Biochemist: The target is the glutaredoxin-like protein from Oenococcus oeni: MLIKVYTDQSIQSVATKKCLSNHHVDFKEIKAIGNKKVFDYLRKVKAKMLPYVETENDSWSGYRPDRLRKMIENKS

The starting nanobody, numbered sequentially along its chain, is: QWQLVESGGGLVQAGGSLRLSCTASGFSISNFIMGWYRQTAGNEREWVALIDTDGSAVYADSVKGRFTISRDNAKNTVYLQMNSLKPEDTAVYYCTALDDDGGEVGKVYWGQGTPVTVSS

Here is the predicted structure of the unmutated complex.
């Protein structure tokens, strides 16, 4: 399962990465600041803010411990 | 009415130390990820450190090894111990609280800021 985390240098982005790392969930970090291609993609998918998390079946904006917990529990 | 109030800012010489405090009122910090940001004139706010509800901490690379964040839930207070200060650490420092409830985007609460000046 490929998990992508589009990040900036905010407390929400750091908290999201920390949660995934603490639960040993592999993810690809995509740093958005200063990257026009990434910004254009985020606008196309209508991401509300950073961090923006994409999984195989879901996506969300912001620090979402409820979404993160559910995804981690499904991974078993 | 909830508030975050920072204190401890001031003027310090390079190489010196300063301890910032942030006390919350109107809510308990026990269930919040707490953090510090800083802002230099003409620039965006820069994240500095966070401390999770379990007491574990993460730091920006620019301050790692020099700054220590800690929390005292009984006093409803978060601290930032700043050692080996450099002129580039000059900024207004803001305490933040991130709601761990997992609602939608943008639930970061901010204090009013405390200025820190590091002279060379």

Structural biologist: All the structures and binding outcomes here come from computation rather than measurement.

Biochemist: What does L50W do in the binder's CDR2?

Structural biologist: The modelled interface deteriorates sharply. L50 rests against the target's helical residues V14 and A15, whereas the tryptophan mutant has no reliable predicted placement. The large ring probably cannot fit against the helix.

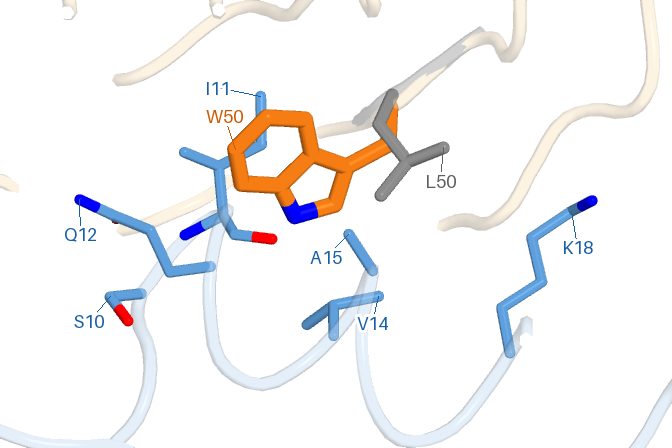
L50W near target S10, I11, Q12, V14, A15 and K18, with the old side chain gray, the new one orange and target residues blue. Dashes in these pictures mark polar contacts in a single prediction; the discussion ignores those that don't recur across predictions.

Biochemist: What about G106Y, in CDR3?

Structural biologist: Again the modelled interface deteriorates greatly. G106 only grazes target Q12, and with tyrosine the binder's position becomes uncertain. The loop may need glycine's small size or backbone freedom here.

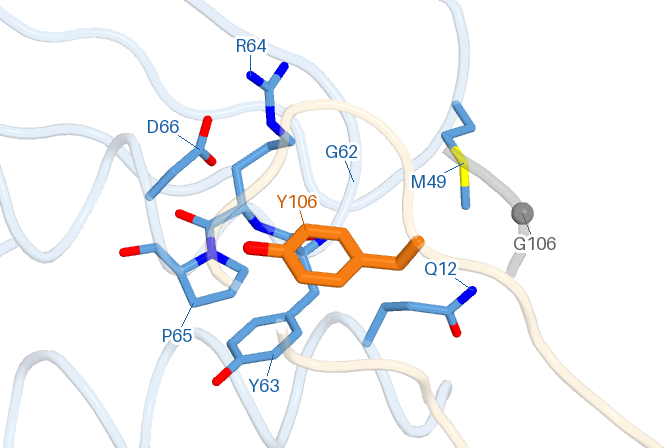
G106Y with target Q12, M49, Y63 and R64.

Biochemist: And D52Q, in CDR2?

Structural biologist: The modelled interface deteriorates. D52 lies against target K18 and forms a salt bridge with it, while the mutant finds no convincing arrangement. Glutamine is both neutral and longer, so either difference could matter.

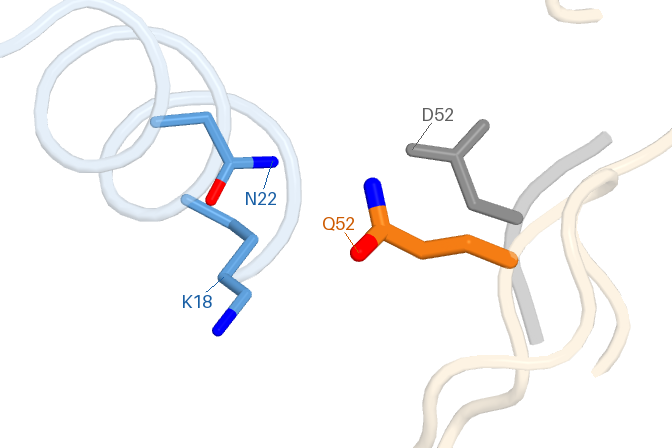
D52Q beside target K18 and N22.

Biochemist: How does L50Y fare?

Structural biologist: It brings a large deterioration in the modelled interface. Leucine's fit against target V14 and A15 gives way to an uncertain complex. As with tryptophan, I suspect the rigid ring takes up too much room.

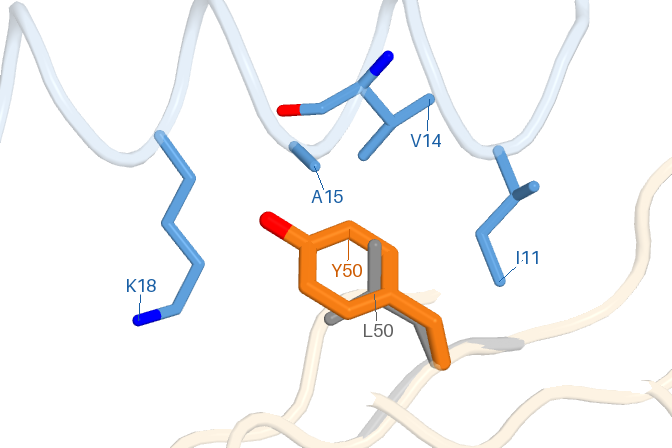
L50Y with target I11, V14, A15 and K18.

Biochemist: What happens with D52E?

Structural biologist: The modelled interface deteriorates, and the binder cannot be placed with confidence. Glutamate keeps the charge that pairs with target K18 but adds a carbon. Together with D52Q, this suggests that the salt bridge depends on aspartate's shorter reach.

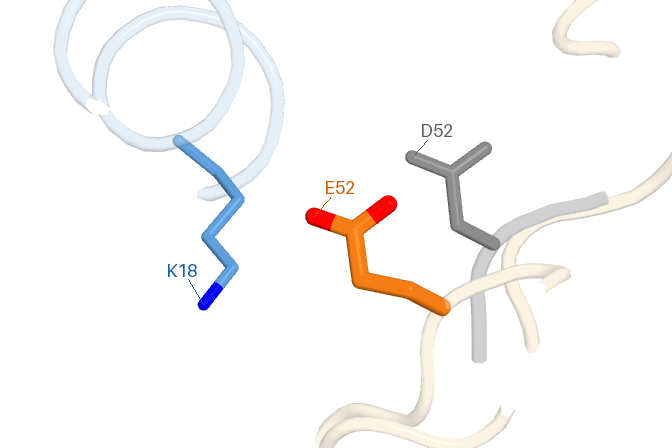
D52E beside target K18.

Biochemist: And D101R, in CDR3?

Structural biologist: The modelled interface improves greatly, and this mutant becomes the baseline. Neither residue makes a persistent target contact, so the contacts don't explain it. Longer-range electrostatics or a shift in the loop's preferred shape might contribute.

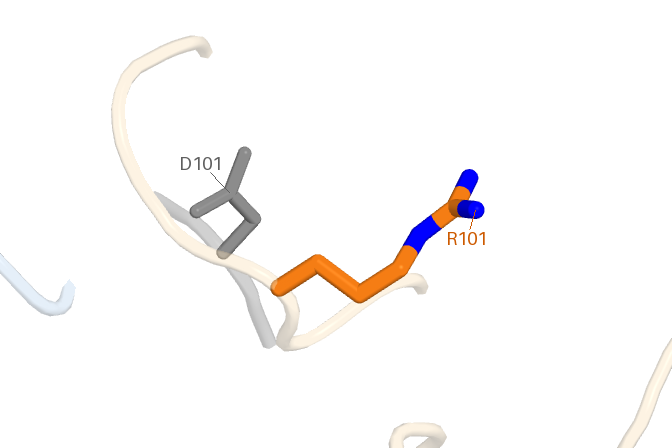
D101R, with no target residue close enough to draw.

Biochemist: What does S56F do to that baseline?

Structural biologist: Its modelled interface deteriorates severely. S56, in CDR2, hydrogen-bonds to target K18, and the mutant has no dependable placement. Phenylalanine removes the hydroxyl and adds a greasy ring, probably a poor substitute beside the lysine's charged tip.

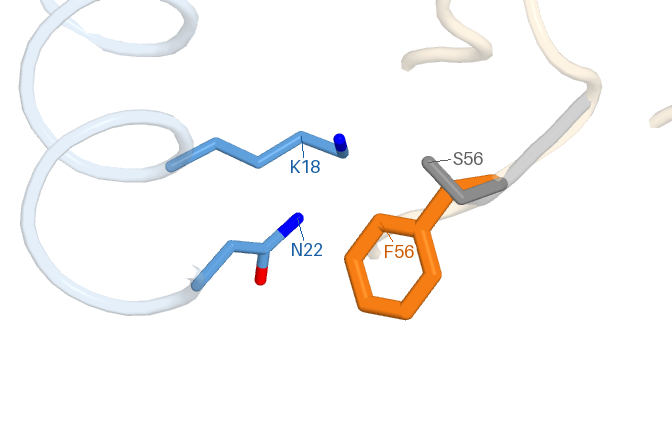
S56F near target K18 and N22.

Biochemist: How about L98D, in CDR3?

Structural biologist: There is a steep deterioration in the modelled interface. L98 nestles among target I11, Q12 and Y63, but with aspartate no clear binding arrangement emerges. Burying a charge in that largely nonpolar patch is likely costly, because it must give up its surrounding water.

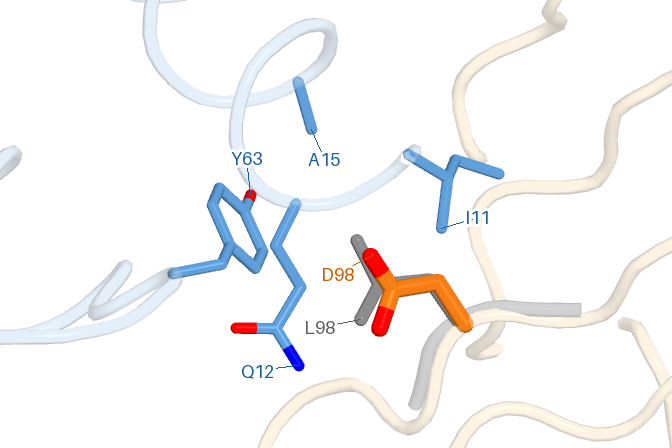
L98D with target I11, Q12, A15 and Y63.

Biochemist: What comes of L50F?

Structural biologist: The modelled interface deteriorates heavily. In this baseline L50 touches target I11, V14, A15 and K18, while phenylalanine leaves the docking uncertain. Since it too is hydrophobic, the trouble seems to be size and shape.

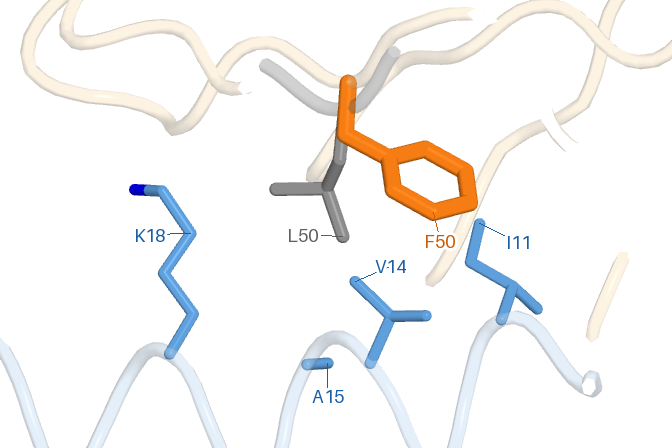
L50F beside target I11, V14, A15 and K18.

Biochemist: And L98V?

Structural biologist: Here too the modelled interface deteriorates sharply. Valine keeps the contacts with target I11 and Q12 but loses Y63. Leucine's extra carbon apparently lets it span from the helix to the loop carrying that tyrosine, a reach aspartate also lacks.

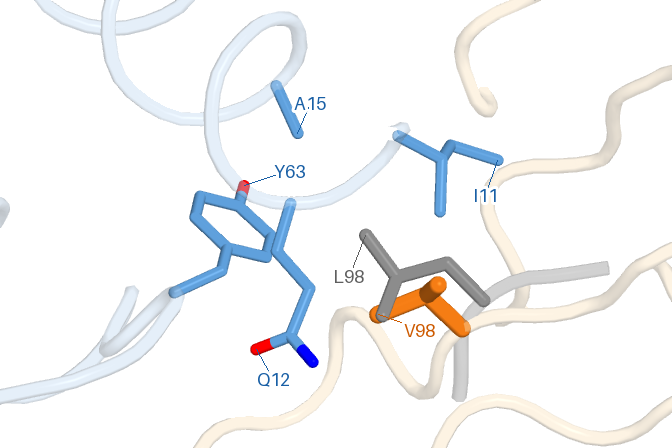
L98V with target I11, Q12, A15 and Y63.

Biochemist: What about V58I, in CDR2?

Structural biologist: The modelled interface improves, so V58I joins D101R in the baseline. Both residues lean on target K18, and elsewhere the binder's framework Y37 gains a hydrogen bond to the backbone of target S10. The added methyl group may subtly adjust how the binder sits.

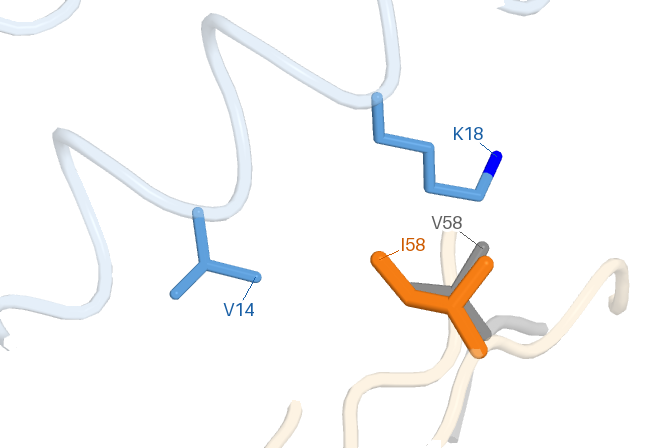
V58I near target V14 and K18.

Biochemist: How does E104G turn out, in CDR3?

Structural biologist: It improves the modelled interface and is carried forward too. Glutamate only skims target Y63, R64 and P65, and glycine does likewise while also brushing D66. Such faint contacts don't settle the cause, though glycine may let the loop bend more comfortably.

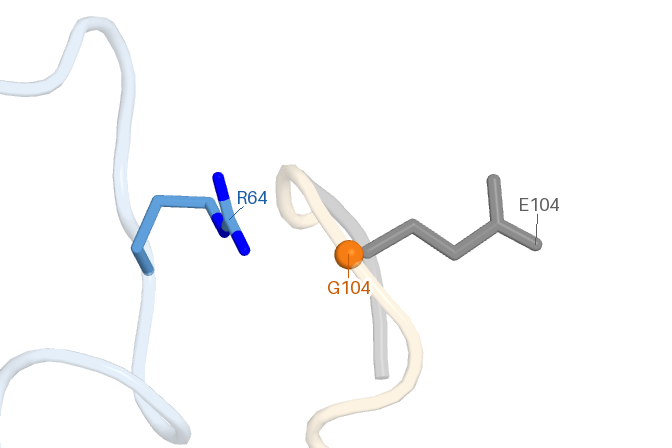
E104G beside target R64.

Biochemist: What does L50T do on this background?

Structural biologist: The modelled interface deteriorates greatly. Leucine covers target V14, A15 and K18 here, and the threonine mutant lacks a trustworthy placement. Smaller and more polar, threonine probably underfills a space that the aromatic rings overfill.

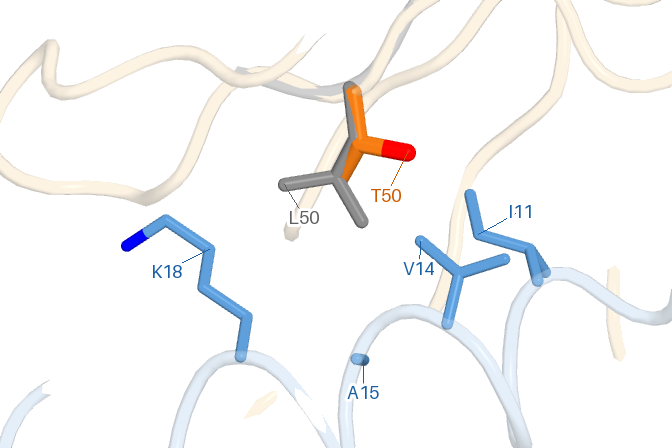
L50T with target I11, V14, A15 and K18.

Biochemist: And D100R, in CDR3?

Structural biologist: A large deterioration of the modelled interface follows. D100 hydrogen-bonds to target Y63 and, through its own backbone, to target R69. Arginine merely rests against Y63, and binder D52 also loses its packing against target K18. Extra bulk and positive charge near R69 may push the binder out of position.

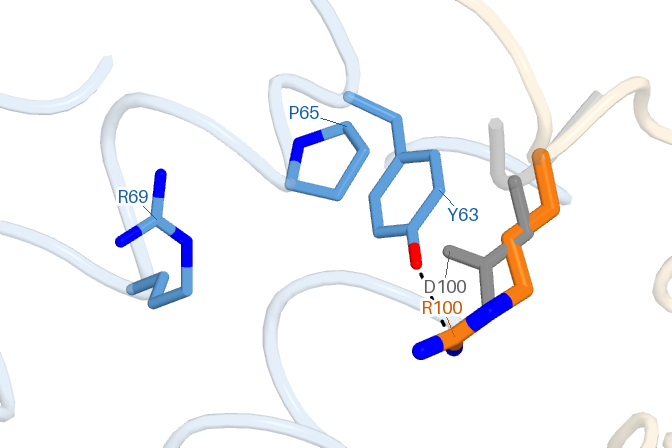
D100R near target Y63, P65 and R69.

Biochemist: What about its neighbour, with D99A?

Structural biologist: The modelled interface deteriorates. Both residues make only glancing contact with target Y63, so the contacts offer no explanation. Aspartate might help hold CDR3 in shape.

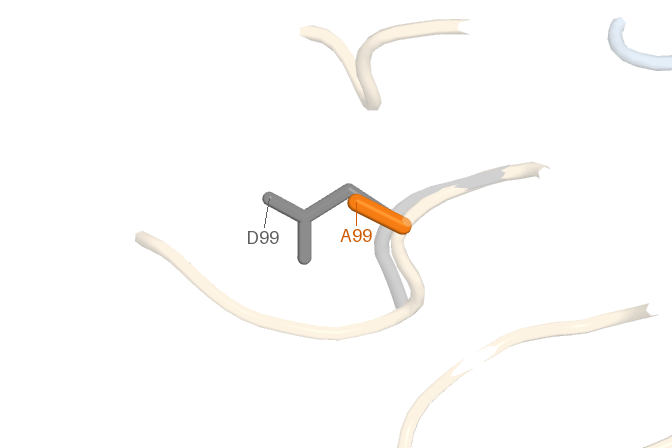
D99A, with no target residue close enough to draw.

Biochemist: What is the effect of V105W, in the same loop?

Structural biologist: The modelled interface deteriorates severely. Valine sits against target M49 and R64, whereas tryptophan loses both and scarcely reaches Y63. The backbone of binder G106 also loses its hydrogen bond to target Q12, suggesting that the bulky ring displaces this stretch of loop.

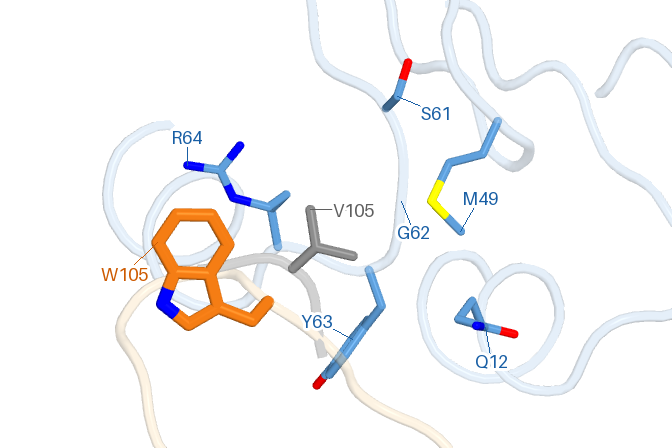
V105W with target Q12, M49, S61, G62, Y63 and R64.

Biochemist: Which design is best overall?

Structural biologist: D101R+V58I+E104G, whose modelled interface is confidently predicted and greatly improved over the start: QWQLVESGGGLVQAGGSLRLSCTASGFSISNFIMGWYRQTAGNEREWVALIDTDGSAIYADSVKGRFTISRDNAKNTVYLQMNSLKPEDTAVYYCTALDDRGGGVGKVYWGQGTPVTVSS

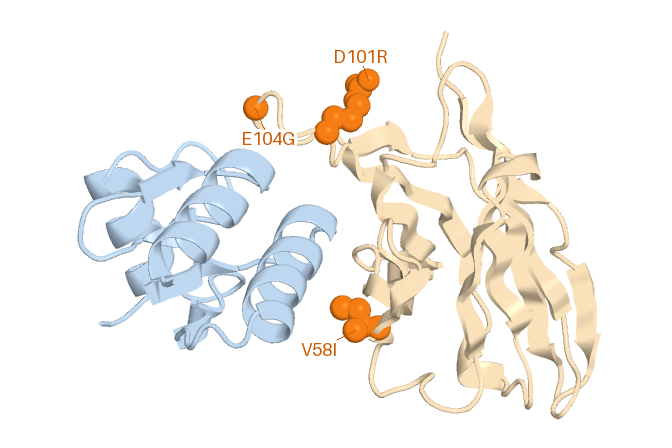
The whole final complex, with the target pale blue, the binder pale orange and the mutations D101R+V58I+E104G as orange spheres.

Biochemist: So what does this target want from a binder?

Structural biologist: The predictions favor closely fitted aliphatic side chains along the target helix. Binder L50 covers target V14, A15 and K18, while binder L98 links target I11 and Q12 to Y63. Around them, the binder's W47 meets target V14, its T96 and V108 meet I11, and its I33 meets Y63. Binder Y37 hydrogen-bonds to the target backbone from Q9 to I11.

Target K18 is best served by a short acid at binder position 52, a small hydroxyl at 56 and isoleucine at 58. In CDR3, the predictions favor D100 for hydrogen bonds to target Y63 and R69, a compact V105 against target M49 and R64, and G106, whose backbone bonds to target Q12 and Y63. They also prefer binder D99, R101 and G104, despite little or no direct contact.

What they disfavor in the binder is aromatic bulk at 50, 56, 105 or 106, shorter or polar replacements for L50 and L98, a longer side chain at 52, and arginine at 100.